Tuning an antibody Fv against an SbtR-like regulator domain

How do you grip a helical surface where small nonpolar side chains sit among glutamines, arginines and lysines? A binder has to cover the greasy parts while compensating any polar group it takes out of water. The target here is the C-terminal domain of an SbtR-like transcriptional regulator from Virgisporangium aliadipatigenens.

Target: MEADMTGQLEQLTSDVVALTKERDAGKALGDFFVKLVLHHPEEATFAASGEDSSLRQALAVLLQRAQRGGTMRKDIGVDDLLLLAVGAVAAVGHAGEDESARRRTVTVFRDGLKGRRLSRGR

Starting Fv: VH: EVQLVESGGGLVQPGGSLRLSCAASGFTLSKYFIHWVRQAPGKGLEWVASIFKNLNLEYYADSVKGRFTISADTSKNTAYLQMNSLRAEDTAVYYCARDTEFPSGRPYIGLAYWGQGTLVTVSS VL: DIQMTQSPSSLSASVGDRVTITCRASQSINDDLAWYQQKPGKAPKLLIYSVDTLQSGVPSRFSGSRSGTDFTLTISSLQPEDFATYYCQQGDGDPDSATFGQGTKVEIK

Structure prediction before any mutation:
Amino acid sequence: MEADMTGQLEQLTSDVVALTKERDAGKALGDFFVKLVLHHPEEATFAASGEDSSLRQALAVLLQRAQRGGTMRKDIGVDDLLLLAVGAVAAVGHAGEDESARRRTVTVFRDGLKGRRLSRGR
Amino acid sequence: EVQLVESGGGLVQPGGSLRLSCAASGFTLSKYFIHWVRQAPGKGLEWVASIFKNLNLEYYADSVKGRFTISADTSKNTAYLQMNSLRAEDTAVYYCARDTEFPSGRPYIGLAYWGQGTLVTVSS
Amino acid sequence: DIQMTQSPSSLSASVGDRVTITCRASQSINDDLAWYQQKPGKAPKLLIYSVDTLQSGVPSRFSGSRSGTDFTLTISSLQPEDFATYYCQQGDGDPDSATFGQGTKVEIK
């Protein structure tokens, strides 16, 4: 269990570090959020509980790049992002085997990351 | 208490090389962005390079890309700036600096901690 | 590259004056803007980060604000220890590169 989790966390961290170099950081973050919720729910829960994991650090960098690009809301931090991921994992779990409901659900959570640009308003 | 101490500055000829060190104490260097910022005599501040060692992230100003390499040694809690192909315009006081706090979801929120600087003079 | 244009390059003021320094970004940036004070022979000192958040130990006479791509540092009542050069800075170390403004020297009138 721990060895399998560790390998998955290392791969996810490497993936996020590569995404920090993408031109469209907002799309990269959104796509990763969907992947994390649908395919890596245990790793999402672990990262949300971890105080200072490499995955959490990499997500913080990607989130900041997405916010700089103006496509992601600026009033959240990486802790909020991970809380939303865990919430989405739980919500998707209630859809069972209904793949369209699972995808609709995670897409709504992902789109909520974009939200209204609060710094423009005040 | 957070402290940064630069060393390794000196006089060097154009085309030469020099390595600067930034020894950190009071925090684990690899868990923060560490920056090099320089100031030519009588001029303003210029960002040079940054590193986040835990994620192997490195960034360079266009003026130094291909000539300078930032690195860090976690066992010595020290960052380095390897400067090659030095030019007269690289003459400056070189500071190392750390941001205020990383884990708020922003890797950079201001440079709260600075060393006292080390002078690099590139002259024939 | 994002360029930060700071104005004025210098100003003369008296103790008690209200002083305003402006930085303009060449394109839209996040709230990743900081202000620094530097005295001769010393390292810069962080005053304000995230546009308007005072660093610990910085007097409340310092404040920051934003209007679009224009960022402002205000000293509400200039004190003798405030005669220095001030720099703005945007960004972090990613591909958009961090940049400083060219500085504003605040001198005694």

All structures and outcomes come from computer prediction, with no assay behind them. Numbering runs sequentially along each chain, without an antibody scheme. Each trial mutates the working design, meaning the best so far, and is compared with it.

1. Heavy-chain Leu55, in CDR-H2, goes to Arg. The leucine rests against target Val17, Gln57 and Ala58. The predicted verdict is strongly destabilizing for binding. The model cannot place the variant reliably, probably because a long, charged side chain suits this largely nonpolar patch poorly.

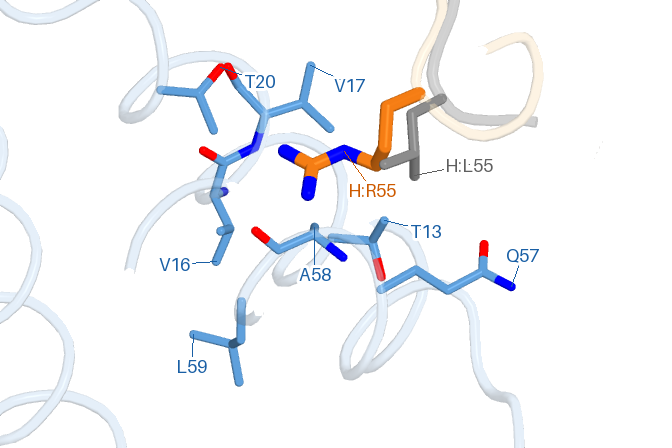
Heavy-chain Leu55 to Arg, overlaid on the earlier pose near target Val17, Gln57 and Ala58, with the old side chain gray, the new one orange and the target blue. Here and below, any dashes link polar atoms that lie close in one sampled model; some don't hold up in repeat predictions, and the text doesn't count them.

2. Heavy-chain Phe52, which leans on target Gln57 from CDR-H2, goes to Trp. With it in place, the binder is predicted to underperform the working design badly. No dependable binding geometry emerges, and the larger ring may be hard to accommodate.

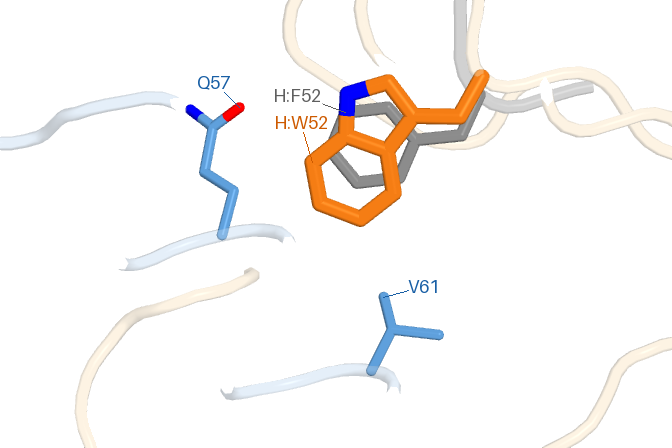
Heavy-chain Phe52 to Trp, with target Gln57 and Val61.

3. Light-chain Asp92, in CDR-L3, goes to Gly. The aspartate hydrogen-bonds to target Gln64 and forms a salt bridge with target Arg68. The mutation likely makes a tighter binder, and it is carried forward. Gly92 has no lasting contact, and heavy-chain Leu57 leaves target Val61, so contacts don't explain the gain. Perhaps glycine lets the loop settle more comfortably.

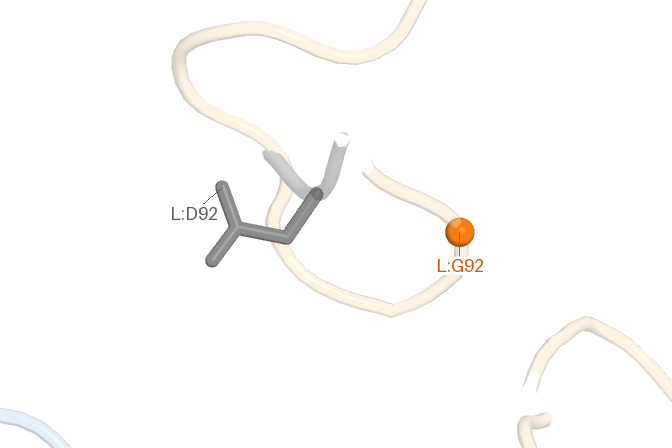
Light-chain Asp92 to Gly, with the old binder overlaid on the new pose and no target residue near enough to draw.

4. Heavy-chain Lys31 goes to Arg and heavy-chain Tyr59 to Pro. The CDR-H1 lysine pairs with target Asp52, while the tyrosine grazes target Thr20. Introducing both lowers predicted affinity. Arg31 keeps the salt bridge and Pro59 has no lasting contact. Proline could disturb the strand flanking CDR-H2, though neither mutation is tested alone.

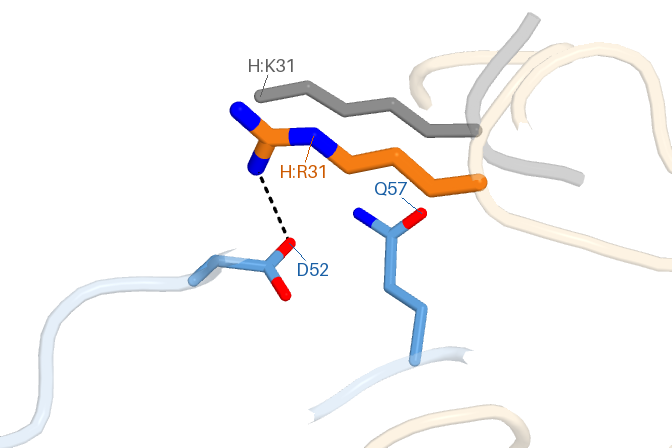
Heavy-chain Lys31 to Arg, with target Asp52 and Gln57.

5. In CDR-H3, heavy-chain Phe102 goes to Ile and Pro103 to Leu. The phenylalanine covers target Ala60 and Val61, and the proline just reaches Ala60. Together they appear to favor binding in the model, and both join the working design. Ile102 covers the same two residues, Leu103 lies against target Gln57, and light-chain Asn30 now meets target Gly69. Two aliphatic side chains plausibly fit this helix face better, but the credit belongs to the pair.

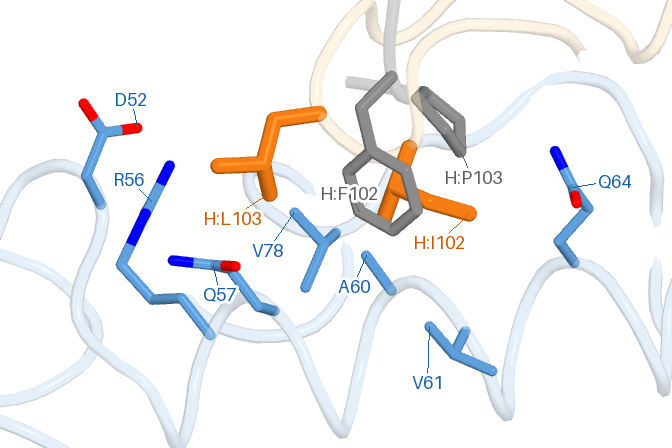
Heavy-chain Phe102 to Ile and Pro103 to Leu, with target residues including Gln57, Ala60 and Val61.

6. Light-chain Asp96, a CDR-L3 residue without a persistent target contact, goes to Gln. The change is computed to destabilize binding. Glutamine makes no lasting contact either, so any cause, such as loop shape or lost negative charge, is presumably indirect.

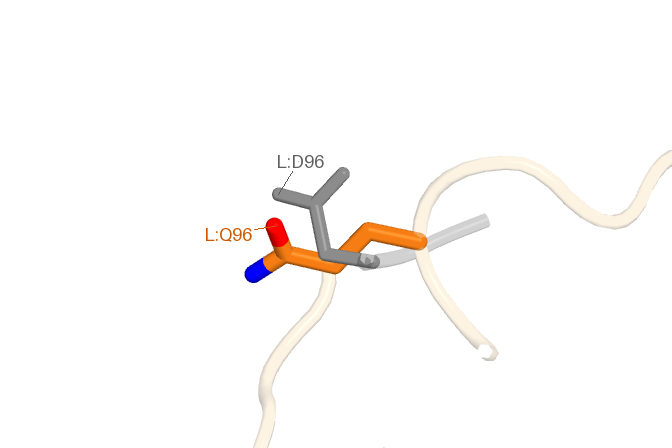
Light-chain Asp96 to Gln, with no target residue near enough to draw.

7. Heavy-chain Arg106 goes to Pro and light-chain Asp32 to Asn. The CDR-H3 arginine has no regular partner on the target, while the CDR-L1 aspartate nestles against target Arg68 in a salt bridge. The variant is predicted to underperform the working design. Pro106 meets target Lys74 and Asp75, and Asn32 hydrogen-bonds to Lys74 and the Arg68 backbone. Heavy-chain Asp99 now pairs with Arg68, but heavy-chain Tyr108 no longer lies against it. The new contacts apparently fail to repay those lost.

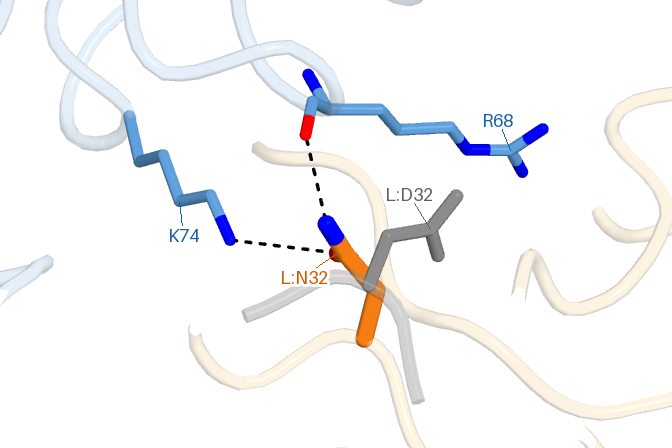
Light-chain Asp32 to Asn, with target Arg68 and Lys74.

8. Light-chain Asp32, the salt-bridge partner of target Arg68, goes to Asn alone. This likely makes a looser binder. Asn32 still touches Arg68 and hydrogen-bonds to its backbone and to target Lys74, while heavy-chain Tyr108 trades its packing against Arg68 for a backbone hydrogen bond. Since Asn and Asp are nearly the same size, the charge seems to be what matters.

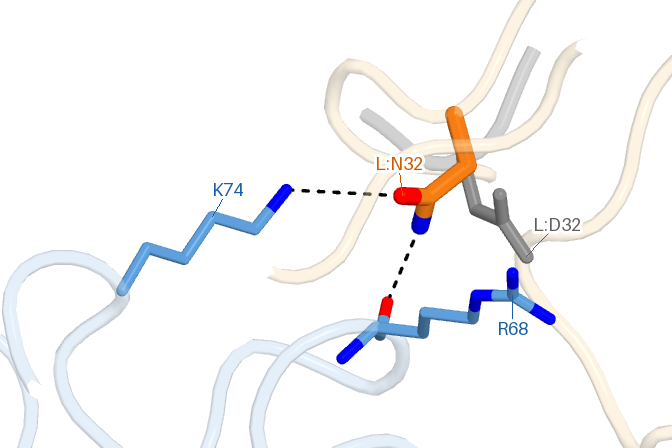
Light-chain Asp32 to Asn as a single mutation, with target Arg68 and Lys74.

9. Heavy-chain Phe52 goes to Trp and light-chain Gly93 to Ile. In the working design, Phe52 only brushes target Gln57 and Val61, and Gly93 has no lasting contact. The pair sharply lowers predicted affinity. Trp52 presses against both residues and Ile93 reaches target Gln64, but the binder shifts. Heavy-chain Asn54 and Tyr108 lose their packing against target Gln57 and Arg68, respectively, suggesting that the added bulk displaces useful contacts.

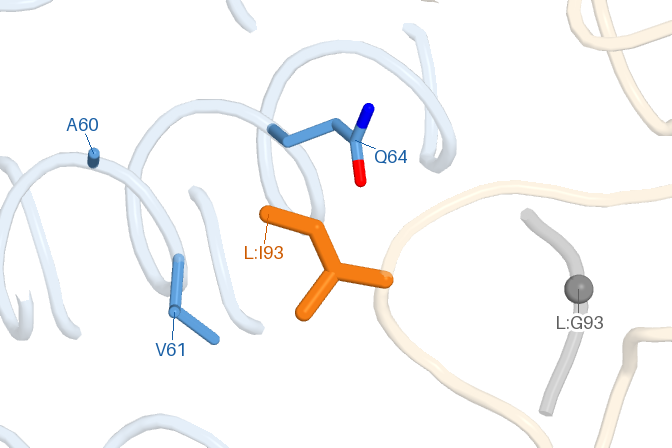
Light-chain Gly93 to Ile, with the old binder overlaid on the new pose near target Ala60, Val61 and Gln64.

10. Heavy-chain Phe52, lightly touching target Gln57 and Val61, goes to Trp with no other change. Taken on its own, it appears to disfavor binding strongly in the model. The indole contacts both residues and hydrogen-bonds to Gln57, but heavy-chain Asn54 loses its own hydrogen bond and packing there. Tryptophan has now fared badly in two backgrounds, probably because it crowds its neighbors.

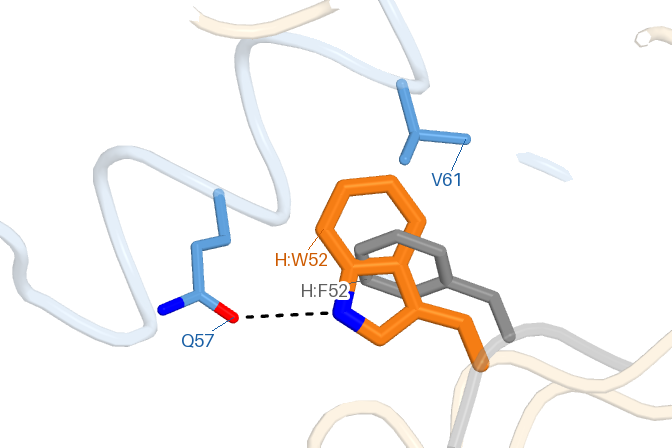
Heavy-chain Phe52 to Trp, with target Gln57 and Val61.

11. Heavy-chain Leu55 goes to Ala and heavy-chain Leu57 to Lys. Leu55 sits among target Val17, Ser54, Gln57 and Ala58, and Leu57 rests on target Val61. The prediction is severely destabilizing for binding, with no trustworthy placement of the Fv. Shrinking one leucine and charging the other likely strips CDR-H2 of its hydrophobic grip.

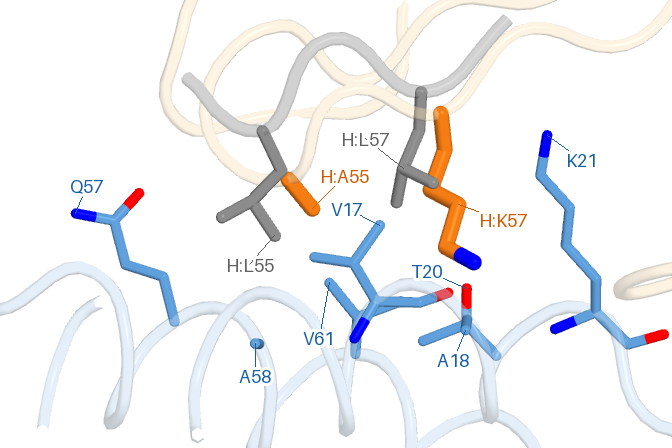
Heavy-chain Leu55 to Ala and Leu57 to Lys, overlaid on the earlier pose near target Val17, Gln57, Ala58 and Val61.

12. Light-chain Asp31 goes to Glu and light-chain Pro95 to Asn. Asp31 forms a salt bridge with target Lys74, and Pro95 lies against target Lys21 and Arg65. With both in place, the binder is predicted to fall far behind the working design. Glu31 only skims Lys74, and Asn95 only skims Arg65. The longer acid may miss the salt-bridge geometry, and losing proline may loosen CDR-L3.

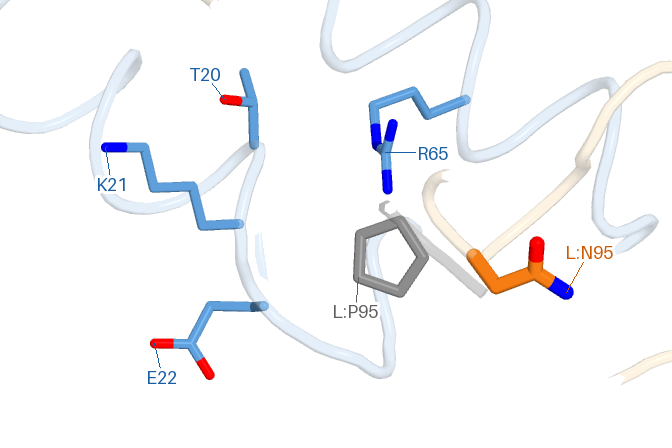
Light-chain Pro95 to Asn, with target Thr20, Lys21, Glu22 and Arg65.

13. Light-chain Asp52 and Gly91 both go to Trp. Asp52, in CDR-L2, has no regular target contact, while the Gly91 backbone hydrogen-bonds to target Arg68. The result is likely a much looser binder. Trp52 grazes target Gly121 and Arg122, and Trp91 lies against Arg68 without the hydrogen bond. Light-chain Asp32 switches from Arg68 to target Lys74, which light-chain Asp31 loses. The added bulk seems to scramble this charge network.

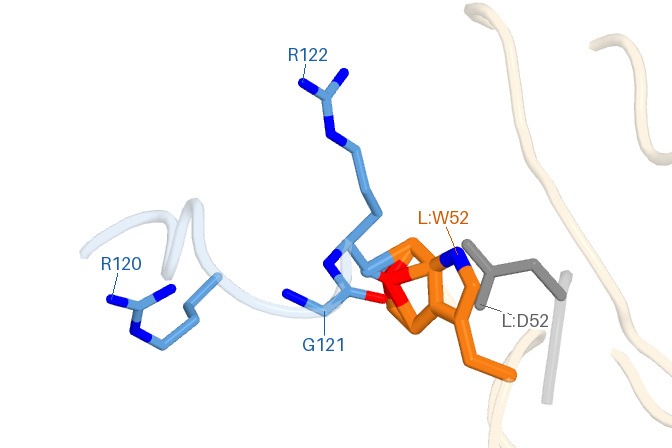
Light-chain Asp52 to Trp, with target Arg120, Gly121 and Arg122.

14. Heavy-chain Ile102 goes back to Phe, and heavy-chain Tyr108 goes to Asp. Ile102 covers target Ala60 and Val61, while Tyr108 lies against target Gln64 and Arg68 and hydrogen-bonds to the latter. These mutations lower predicted affinity. Phe102 keeps both contacts and adds Gln64, but Asp108 hardly reaches Gln64 and forms no salt bridge with Arg68. Losing the tyrosine is a plausible cause, although the reversion may contribute.

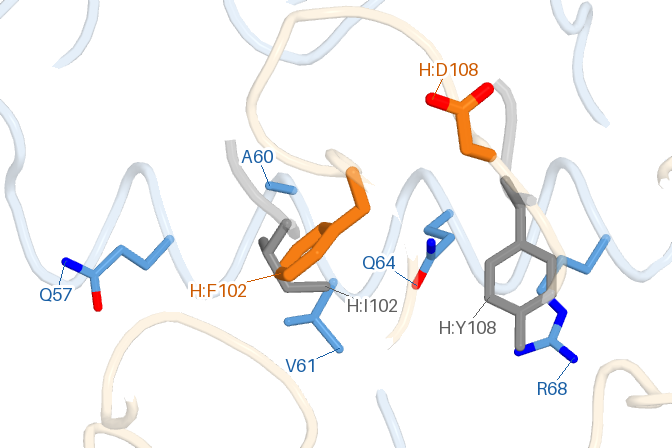
Heavy-chain Ile102 to Phe and Tyr108 to Asp, with target residues including Ala60, Val61, Gln64 and Arg68.

15. Heavy-chain Arg106, which has no persistent target contact, goes to Pro by itself. This appears to disfavor binding in the model. Pro106 makes glancing contact with target Gln64, and light-chain Asn30 leaves target Gly69. Proline may constrain CDR-H3 unhelpfully, but the contacts say little.

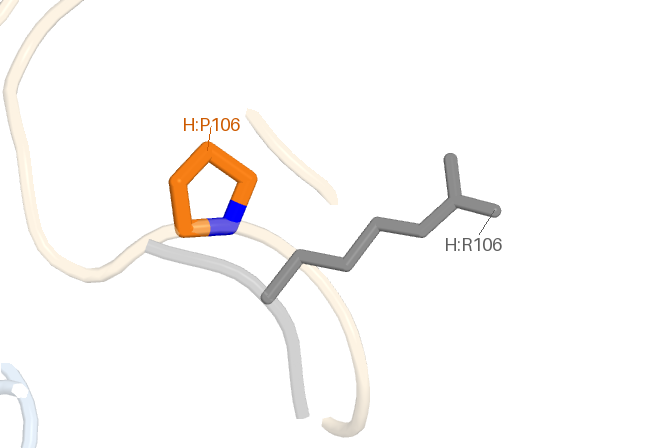
Heavy-chain Arg106 to Pro, with no target residue near enough to draw.

16. Heavy-chain Glu58 goes to Thr and light-chain Gly92 to Arg. Glu58 brushes target Lys21, and Gly92 now brushes target Arg68 and Gly69. The computed effect on binding is destabilizing. Thr58 has no lasting contact, and Arg92 just reaches target Arg65 and Arg68. Removing an acid and adding a base are both plausibly costly beside these positive residues.

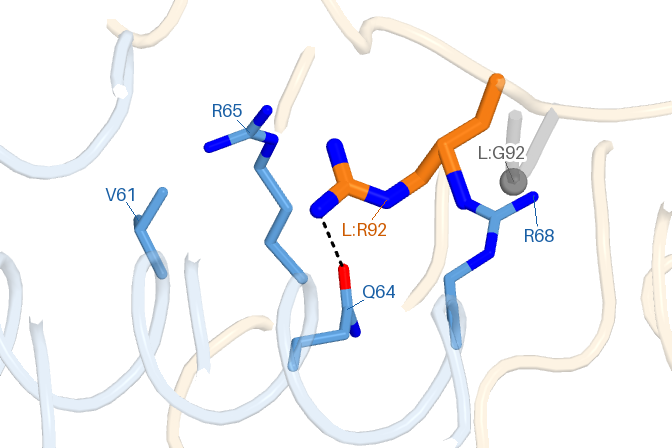
Light-chain Gly92 to Arg, with the old binder overlaid on the new pose near target Val61, Gln64, Arg65 and Arg68.

The best design overall comes from trial 5 and carries light-chain Asp92 to Gly, heavy-chain Phe102 to Ile and heavy-chain Pro103 to Leu. It is predicted to bind far better than the starting Fv, with a confidently modelled interface.

Final Fv: VH: EVQLVESGGGLVQPGGSLRLSCAASGFTLSKYFIHWVRQAPGKGLEWVASIFKNLNLEYYADSVKGRFTISADTSKNTAYLQMNSLRAEDTAVYYCARDTEILSGRPYIGLAYWGQGTLVTVSS VL: DIQMTQSPSSLSASVGDRVTITCRASQSINDDLAWYQQKPGKAPKLLIYSVDTLQSGVPSRFSGSRSGTDFTLTISSLQPEDFATYYCQQGGGDPDSATFGQGTKVEIK

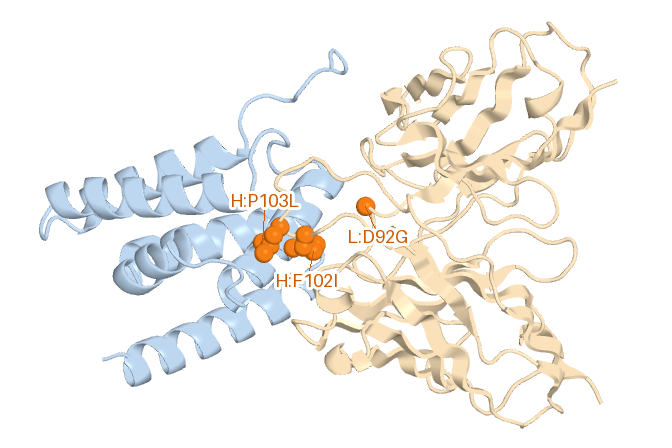
The final complex, with the target pale blue, the binder pale orange and side chains that differ from the start shown as orange spheres.

So what does this target want? Over target Val17, Gln57, Ala58, Ala60 and Val61, the predictions favor medium-sized hydrophobic side chains: heavy-chain Leu55, Leu57, Ile102 and Leu103. They also favor Phe over Trp at heavy-chain 52, with heavy-chain Asn54 hydrogen-bonded to Gln57.

On the basic side, the favored arrangement holds target Arg68 with light-chain Asp32, the light-chain Gly91 backbone and the ring of heavy-chain Tyr108. Light-chain Asp31 pairs with target Lys74, and light-chain Pro95 rests against target Lys21 and Arg65. Of these, only Asp32 is tested alone. An acid is not automatically best here, since light-chain 92 does better as Gly.

The predictions argue against charging the CDR-H2 leucines, adding bulk at light-chain 91 to 93, neutralizing light-chain Asp32 or Asp96, and putting proline at heavy-chain 106. They also caution against judging a mutation by its new contacts without checking what its neighbors lose.